# Side-chain changes in a nanobody against a PIN domain protein

The target was a ribonuclease PIN domain-containing protein from Candidatus Diapherotrites.

Target sequence: MIYILDAAALLNNESFRFEEGDRYYTTSGVLSEWRDVRSRILAQSGIAQGALIITDPCPVSIEITMEKAEQSGTRLGGNDISLIALAAEFHSRREKFIVLTDDYSVQNVLKKIGVEFRGVMHRKIKGHRSFKGQE

Starting nanobody (VHH), numbered sequentially along the chain: QVQLQESGGGLVQPGGSLRLSCAASGSISNFRVFGWYRQAPGKQREPVAISNSNGNTFYAEPVKGRFTISRDNAQNKVYLQMNSLKPEDTAVYYCWLRLRGGGPGSWGQGTQVTVSS

The two are predicted to dock like this:
Amino acid sequence: MIYILDAAALLNNESFRFEEGDRYYTTSGVLSEWRDVRSRILAQSGIAQGALIITDPCPVSIEITMEKAEQSGTRLGGNDISLIALAAEFHSRREKFIVLTDDYSVQNVLKKIGVEFRGVMHRKIKGHRSFKGQE
Amino acid sequence: QVQLQESGGGLVQPGGSLRLSCAASGSISNFRVFGWYRQAPGKQREPVAISNSNGNTFYAEPVKGRFTISRDNAQNKVYLQMNSLKPEDTAVYYCWLRLRGGGPGSWGQGTQVTVSS
């Protein structure tokens, strides 16, 4: 399974692990938010193992995401914008993936563009069901 | 279509500051998305800072914490405050915006920023 990670995926889930057979992506902006020792070590290990790939969106995707955020009335930080833009690129390529985020504002824009998302967990194997953002 | 004119470029030493201005014909409260792009010699034009009418803001990683995008609706201007300038910031800087109601975005003519000792 492909996952796109928001900053909270590591910051708010102390039980998070990079699982065999899954692939994980995030942006350089989200990577820079992982400043605590635990998150940095986990991210560095994920990168070294090839499980976590740092990828930034193209300019056109950022522009489109800014338009979508404006239309939805949603307030987002720059790292949220770049993460959503990356997700929109994966979506346009028809890749099967899930965005891991607890941020309601991010989720609102993901719904508008039809991107599947799931909340982050203290224990990854329990609790949340994924949501499709389109009807 | 909207016409854009940049100003405030120039030659500055490393560590210095510049403030770019972009004057727009018409009210910028009608803009949906606006920003600053730059193009260094031999490179593609790249985004520097992008914002929307709701105040959401994106900064490219190399400029985060050093550059600030803003606007003044009363003066119909968009600004880029550039602090702690580095030689790598040397480029032609372009103002860009897109109006509500669709259509292609508009570009300014560009202003040269050169950071050199």

All structures and binding outcomes here were predicted by computer, and none was measured experimentally.

## Round 1: positions 50 and 53

The binder's CDR2 received p.Ile50Pro and p.Ser53Leu, which together were expected to reduce affinity sharply. Ile50 had rested on target Met66, and proline also reached Ile62. Ser53 had hydrogen-bonded to target Glu70, whereas leucine lay against Glu63 and Glu67, offering those acids no polar partner. The pose shifted and binder Arg32 lost its salt bridge to Glu70, perhaps part of the cost. The starting design remained the incumbent.

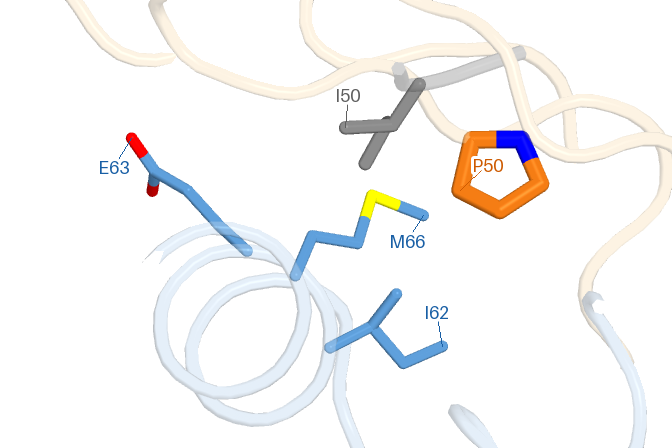
The p.Ile50Pro change near target Ile62, Glu63 and Met66, with the old side chain gray, the new one orange and target residues blue. Only one of the repeated predictions is pictured each time, with dashes for its possible hydrogen bonds; the discussion ignores those that don't recur across predictions.

## Round 2: positions 31 and 52

Combining p.Phe31Ile in CDR1 with p.Asn52Ala in CDR2 was expected to enhance affinity, and this design became the incumbent. Neither residue at binder position 31 touched the target steadily. Ala52 gave up asparagine's hydrogen bond to the target's Met66 backbone but still nestled against Glu70. Binder Asn54 moved its hydrogen bonding from the backbone of target Glu70 to loop residues Thr74 and Arg75. The smaller alanine may have allowed this rearrangement.

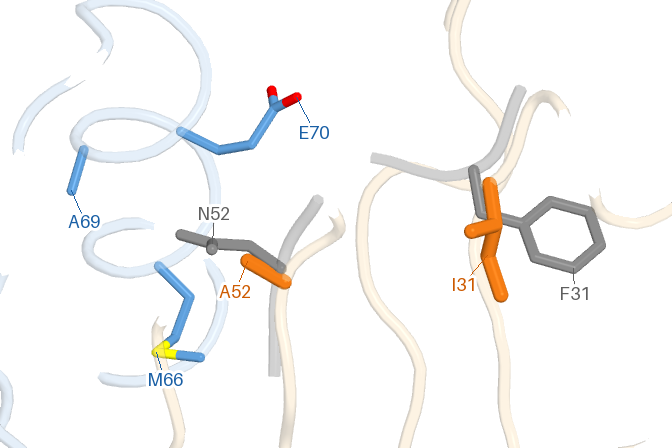
The p.Asn52Ala and p.Phe31Ile changes, with target Met66, Ala69 and Glu70.

## Round 3: positions 32 and 33

Next came p.Arg32Gln and p.Val33Tyr in CDR1, a pair expected to hurt badly. Binder Arg32 had formed a salt bridge with target Glu70, while Val33 sat against Met66 and Glu67. The variant could not be placed reliably, so its contacts were unknown. Lost charge, a bulky ring in valine's place, or both could have been responsible.

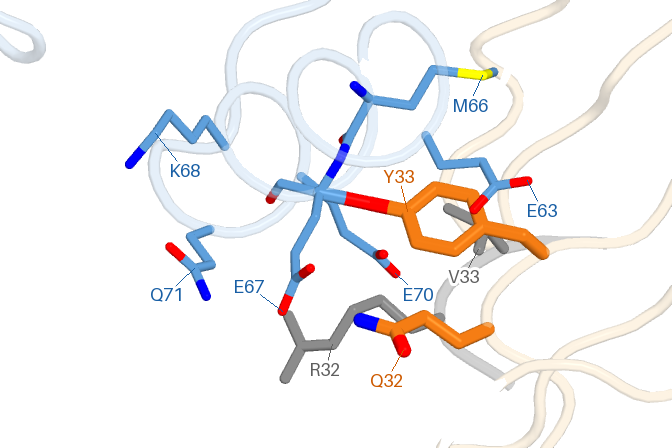
The p.Val33Tyr and p.Arg32Gln changes beside target Met66, Glu67, Glu70 and Gln71.

## Round 4: positions 32 and 57

With p.Arg32Leu in CDR1 and p.Thr57Val in CDR2, affinity was expected to fall far below the incumbent's. Binder Leu32 lay along target Glu67 and Glu70 but could not reproduce arginine's salt bridge. Position 57 only grazed the target either way, and binder Asn54 lost its hydrogen bond to the target's Thr74 backbone. Removing a positive charge from this acidic patch seemed the likelier cause.

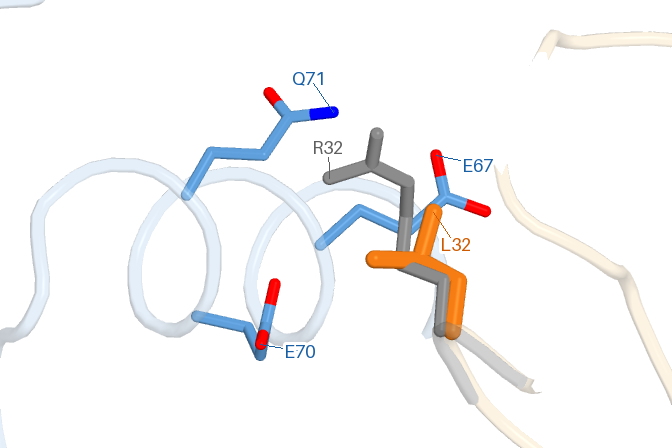
The p.Arg32Leu change facing target Glu67, Glu70 and Gln71.

## Round 5: positions 54 and 58

The CDR2 changes p.Asn54Thr and p.Phe58Val were expected to hurt severely. Binder Asn54 had hydrogen-bonded to target Thr74 and Arg75, and Phe58 had covered target Ile62. No trustworthy binding arrangement emerged for the variant. Both replacements were shorter and branched close to the backbone, so either might have fallen short of its partners.

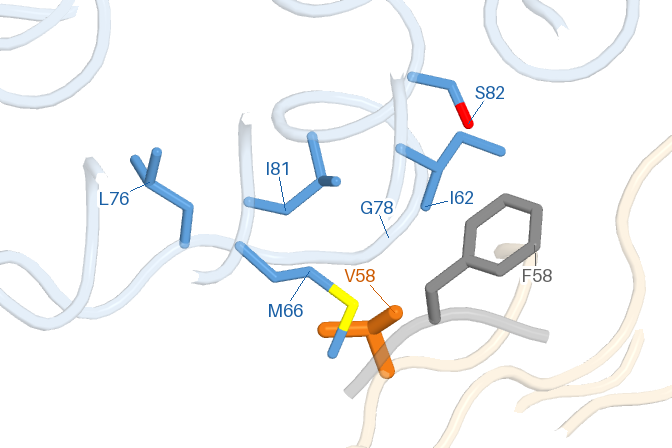
The p.Phe58Val change among target Ile62, Met66, Ile81 and Ser82.

## Round 6: position 105

On its own, p.Gly105Ser in CDR3 was expected to help, and it was carried forward. Neither the binder's glycine nor its serine made lasting contact with the target, so contacts did not explain the gain. Serine allows less backbone freedom and might have steadied the loop.

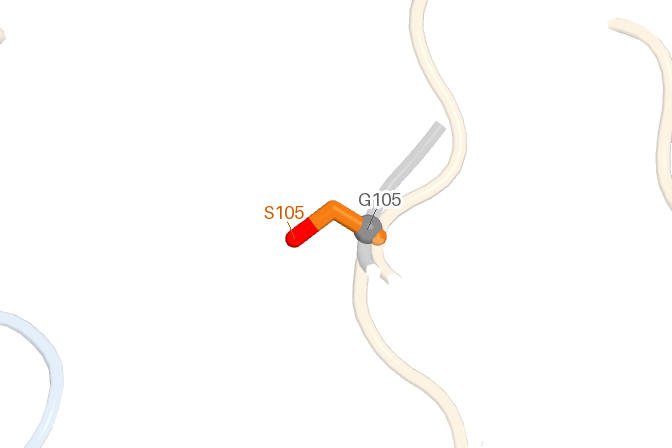
The p.Gly105Ser change, with no target residue near enough to draw.

## Round 7: positions 32 and 98

Pairing p.Arg32His in CDR1 with p.Arg98Tyr in CDR3 was expected to reduce affinity greatly. These binder arginines had formed salt bridges with target Glu70 and Glu67, respectively, and the variant's position on the target was uncertain. Tyrosine is neutral and histidine mostly so, which probably left the acidic helix short of complementary charge.

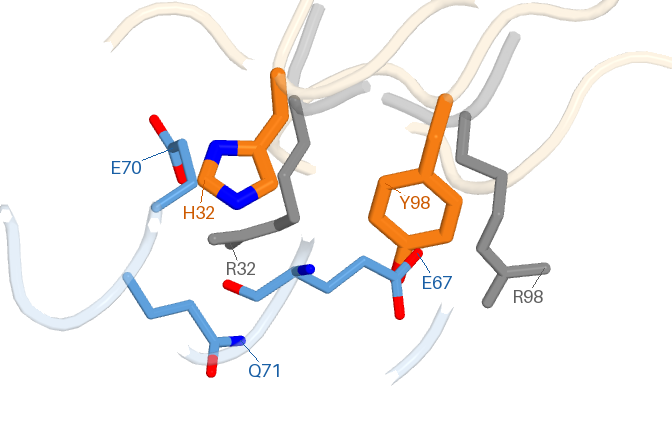
The p.Arg32His and p.Arg98Tyr variant laid onto the earlier design's pose, near target Glu67, Glu70 and Gln71.

## Round 8: position 100

The single CDR3 change p.Arg100Glu was expected to hurt considerably. Binder Arg100 had made a salt bridge to target Glu70, whereas glutamate found no stable partner. Reversing the charge presumably replaced attraction with repulsion. Because nothing else was changed, this was direct support for keeping position 100 positive.

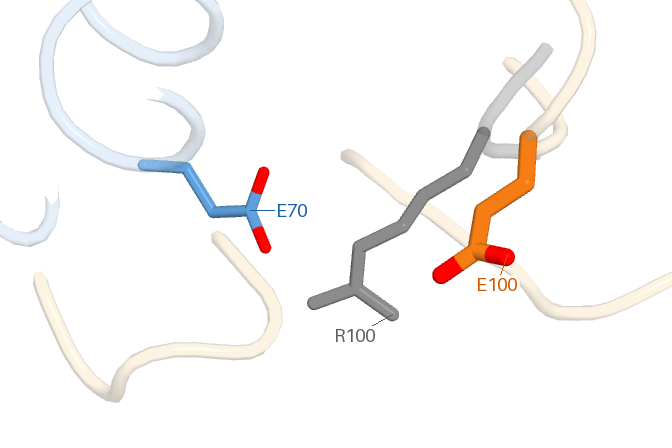
The p.Arg100Glu change and target Glu70.

## Round 9: positions 33 and 57

Together, p.Val33Leu in CDR1 and p.Thr57Ile in CDR2 were expected to enhance affinity, giving a new incumbent. Binder Leu33 kept valine's contacts with target Met66 and Glu67 and extended to Glu63. Ile57, like threonine, merely brushed the surface, although neighboring Phe58 now also met target Met66. Fuller nonpolar cover around that methionine was a plausible explanation, but the credit could not be divided between the changes.

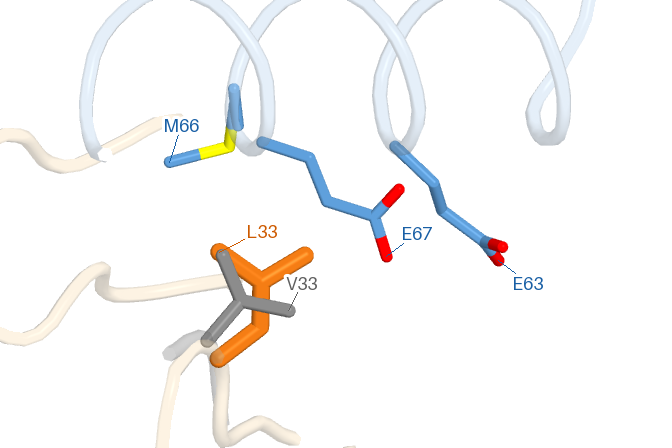
The p.Val33Leu change against target Glu63, Met66 and Glu67.

## Round 10: positions 52 and 56

A large drop in affinity was expected from p.Ala52Ile with p.Asn56Val, both in CDR2. Binder Ile52 added contact with target Met66 while staying against Glu70. Asn56, however, had hydrogen-bonded to the backbone of target Thr74 and Leu76, and valine only skimmed the area. A hydrocarbon side chain cannot satisfy exposed peptide groups, and the extra bulk at 52 may have added to the loss.

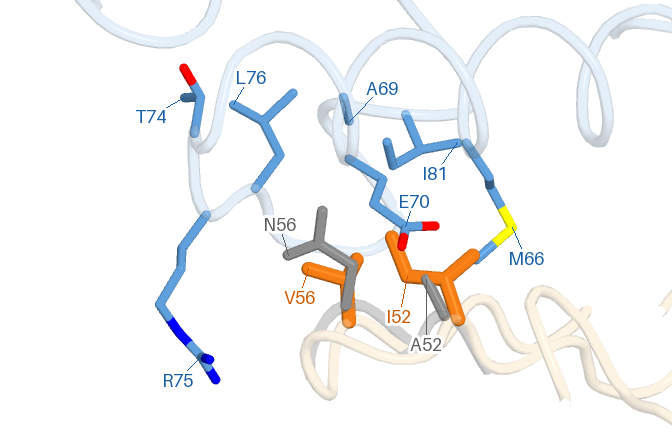
The p.Asn56Val and p.Ala52Ile changes near target Met66, Glu70, Thr74 and Leu76.

## Round 11: positions 54 and 57

Introducing p.Asn54Ser and p.Ile57Val into CDR2 was expected to reduce affinity. Binder Ser54 hydrogen-bonded to target Glu70 instead of the Thr74 backbone, and binder Arg32 lost its salt bridge to Glu70. Val57 stayed as peripheral as isoleucine. The new hydrogen bonding apparently did not make up for the interactions it replaced.

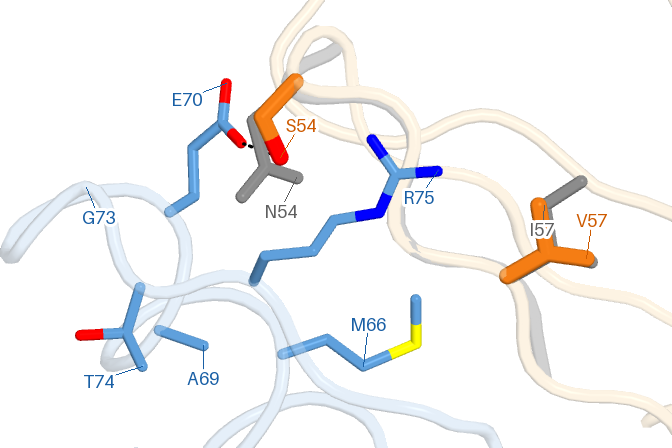
The p.Asn54Ser and p.Ile57Val changes, with target Glu70, Gly73, Thr74 and Arg75.

## Round 12: positions 58 and 98

The combination of p.Phe58Tyr in CDR2 and p.Arg98Tyr in CDR3 was expected to hurt. Binder Tyr58 preserved the ring's contacts with target Ile62 and Met66. Arg98 had formed salt bridges with target Glu63 and Glu67, while Tyr98 leaned on Glu67 and hydrogen-bonded to it. Trading charge pairs for a neutral bond was the more evident cost, though the added hydroxyl at 58 was not tested separately.

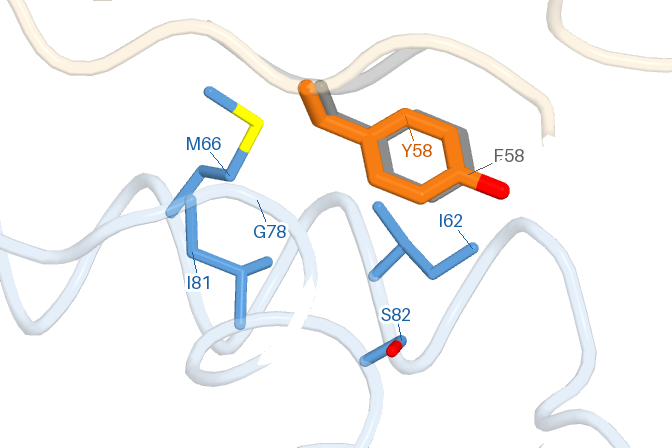
The p.Phe58Tyr change beside target Ile62, Met66 and Ile81.

## Round 13: position 56

Affinity was expected to decline steeply with p.Asn56Trp alone. The CDR2 asparagine's hydrogen bonds to the target's Thr74 and Leu76 backbone disappeared, and the binder adopted a different pose, with tryptophan against target Ile62, Gly78 and Ser82. Taken with the valine in round 10, this suggested that the loop needed a compact polar partner more than added nonpolar surface.

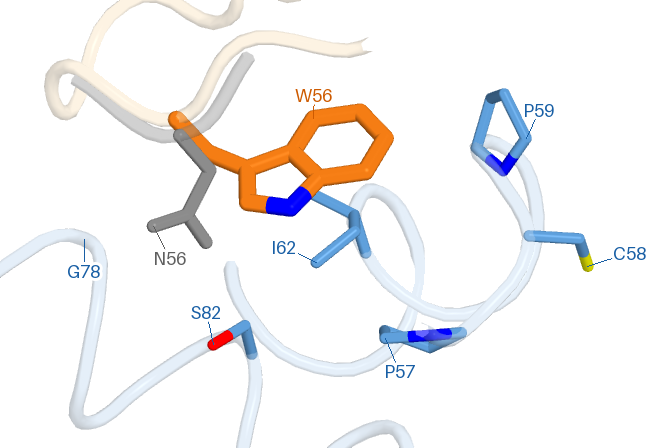
The p.Asn56Trp change near target Ile62, Gly78 and Ser82, with the old binder laid onto the new pose.

## Round 14: positions 52 and 58

Placing p.Ala52Asp and p.Phe58Glu in CDR2 was expected to hurt heavily. Binder Ala52 had sat against target Glu70, and Phe58 against Ile62 and Met66. The variant had no dependable predicted placement. Aspartate would have faced a like charge, and glutamate a nonpolar patch, so either could have been unfavorable.

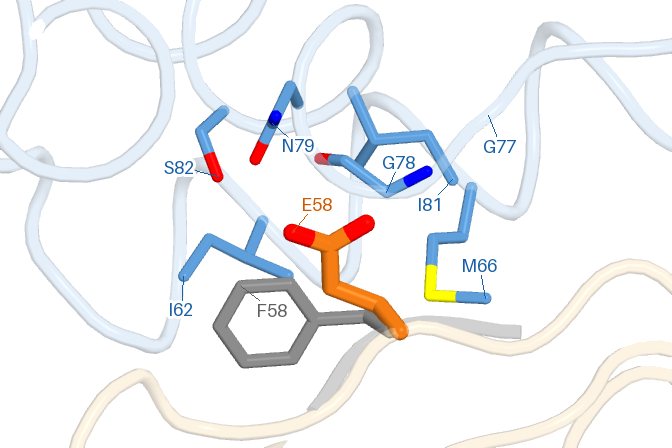
The p.Phe58Glu change near target Ile62, Met66 and Ile81, with the variant laid onto the earlier design's pose.

## Round 15: position 51

The CDR2 change p.Ser51Ala was expected to leave affinity about the same, and the incumbent stood. Both binder residues made only glancing contact with target Met66, and framework Glu61 lost its contact with target Ser28. The serine hydroxyl appeared to contribute little.

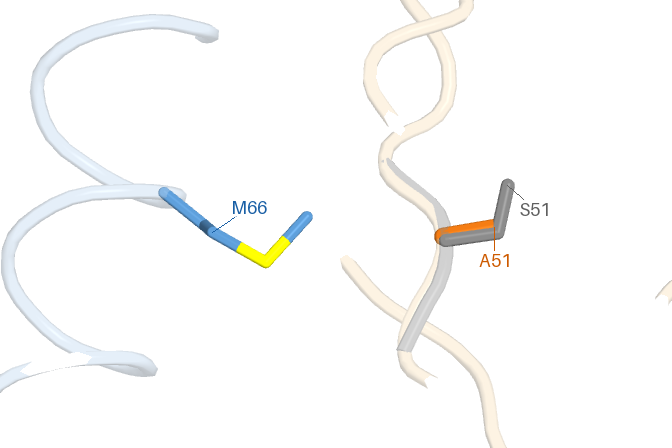
The p.Ser51Ala change and target Met66.

## Round 16: positions 51 and 54

Making p.Ser51Gly and p.Asn54His together in CDR2 was expected to reduce affinity. Binder Gly51 remained at the fringe of target Met66. His54 hydrogen-bonded to target Glu70 in place of the Thr74 backbone, and binder Arg32 again lost its salt bridge. The echo of round 11 suggested competition for Glu70, although glycine's flexibility could also have mattered.

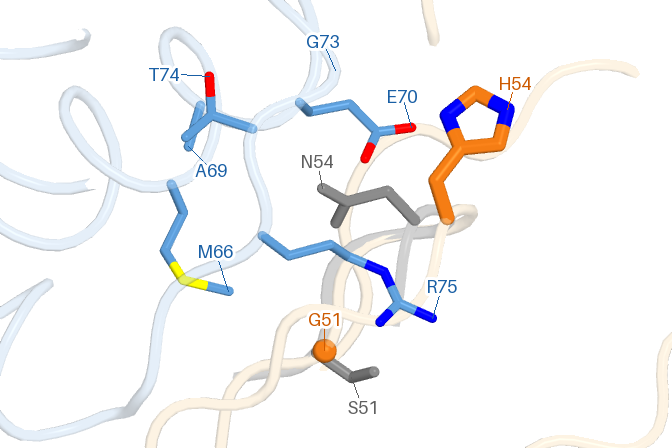
The p.Asn54His and p.Ser51Gly changes near target Met66, Glu70 and Thr74.

## Round 17: position 52

Restoring the starting CDR2 residue with p.Ala52Asn was expected to hurt. Asparagine regained its hydrogen bond to the target's Met66 backbone, but binder Asn54 lost its bond to target Thr74, and binder Asn56 no longer rested on Leu76. This isolated reversal supported alanine's part in the round 2 gain: a small residue here seemed to let its neighbors engage the target loop.

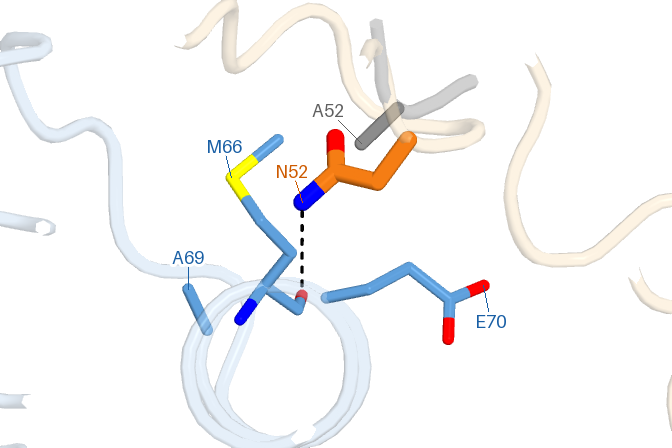
The p.Ala52Asn change beside target Met66, Ala69 and Glu70.

## The resulting design

The best design was the incumbent from round 9, carrying p.Phe31Ile, p.Val33Leu, p.Asn52Ala, p.Thr57Ile and p.Gly105Ser. Its interface was modelled with confidence, and it was expected to bind far more strongly than the starting nanobody.

Final sequence: QVQLQESGGGLVQPGGSLRLSCAASGSISNIRLFGWYRQAPGKQREPVAISASNGNIFYAEPVKGRFTISRDNAQNKVYLQMNSLKPEDTAVYYCWLRLRGGGPSSWGQGTQVTVSS

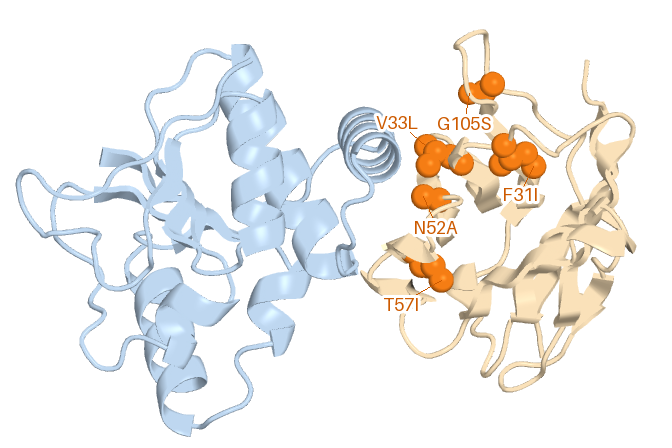
The whole final complex, with the target pale blue, the binder pale orange and the side chains that differ from the start as orange spheres.

## What this target wanted from a binder

The predictions favored positive charge facing the target's acidic helix, with binder Arg32 and Arg100 at Glu70, and Arg98 at Glu63 and Glu67. The evidence was clearest for Arg100, since the others were replaced only in pairs.

Around target Ile62 and Met66, they favored nonpolar side chains, supplied by binder Leu33, Ile50 and Phe58. Toward the target loop from Thr74 to Leu76, they favored binder Asn54 and Asn56 as backbone hydrogen-bond partners, with a small alanine at 52. Binder Ser105 helped without steady target contact, while Ile31 and Ile57 were never assessed alone. Binder Tyr37, Pro47, Glu61, Lys64 and Trp96 also met the target but were not varied.

The predictions argued against neutralizing or reversing the arginines, placing acids near Glu70 or the nonpolar patch, enlarging position 52, and putting hydrophobic residues at 56. They also disfavored gaining a hydrogen bond at the expense of the salt bridges or the hold on the target loop.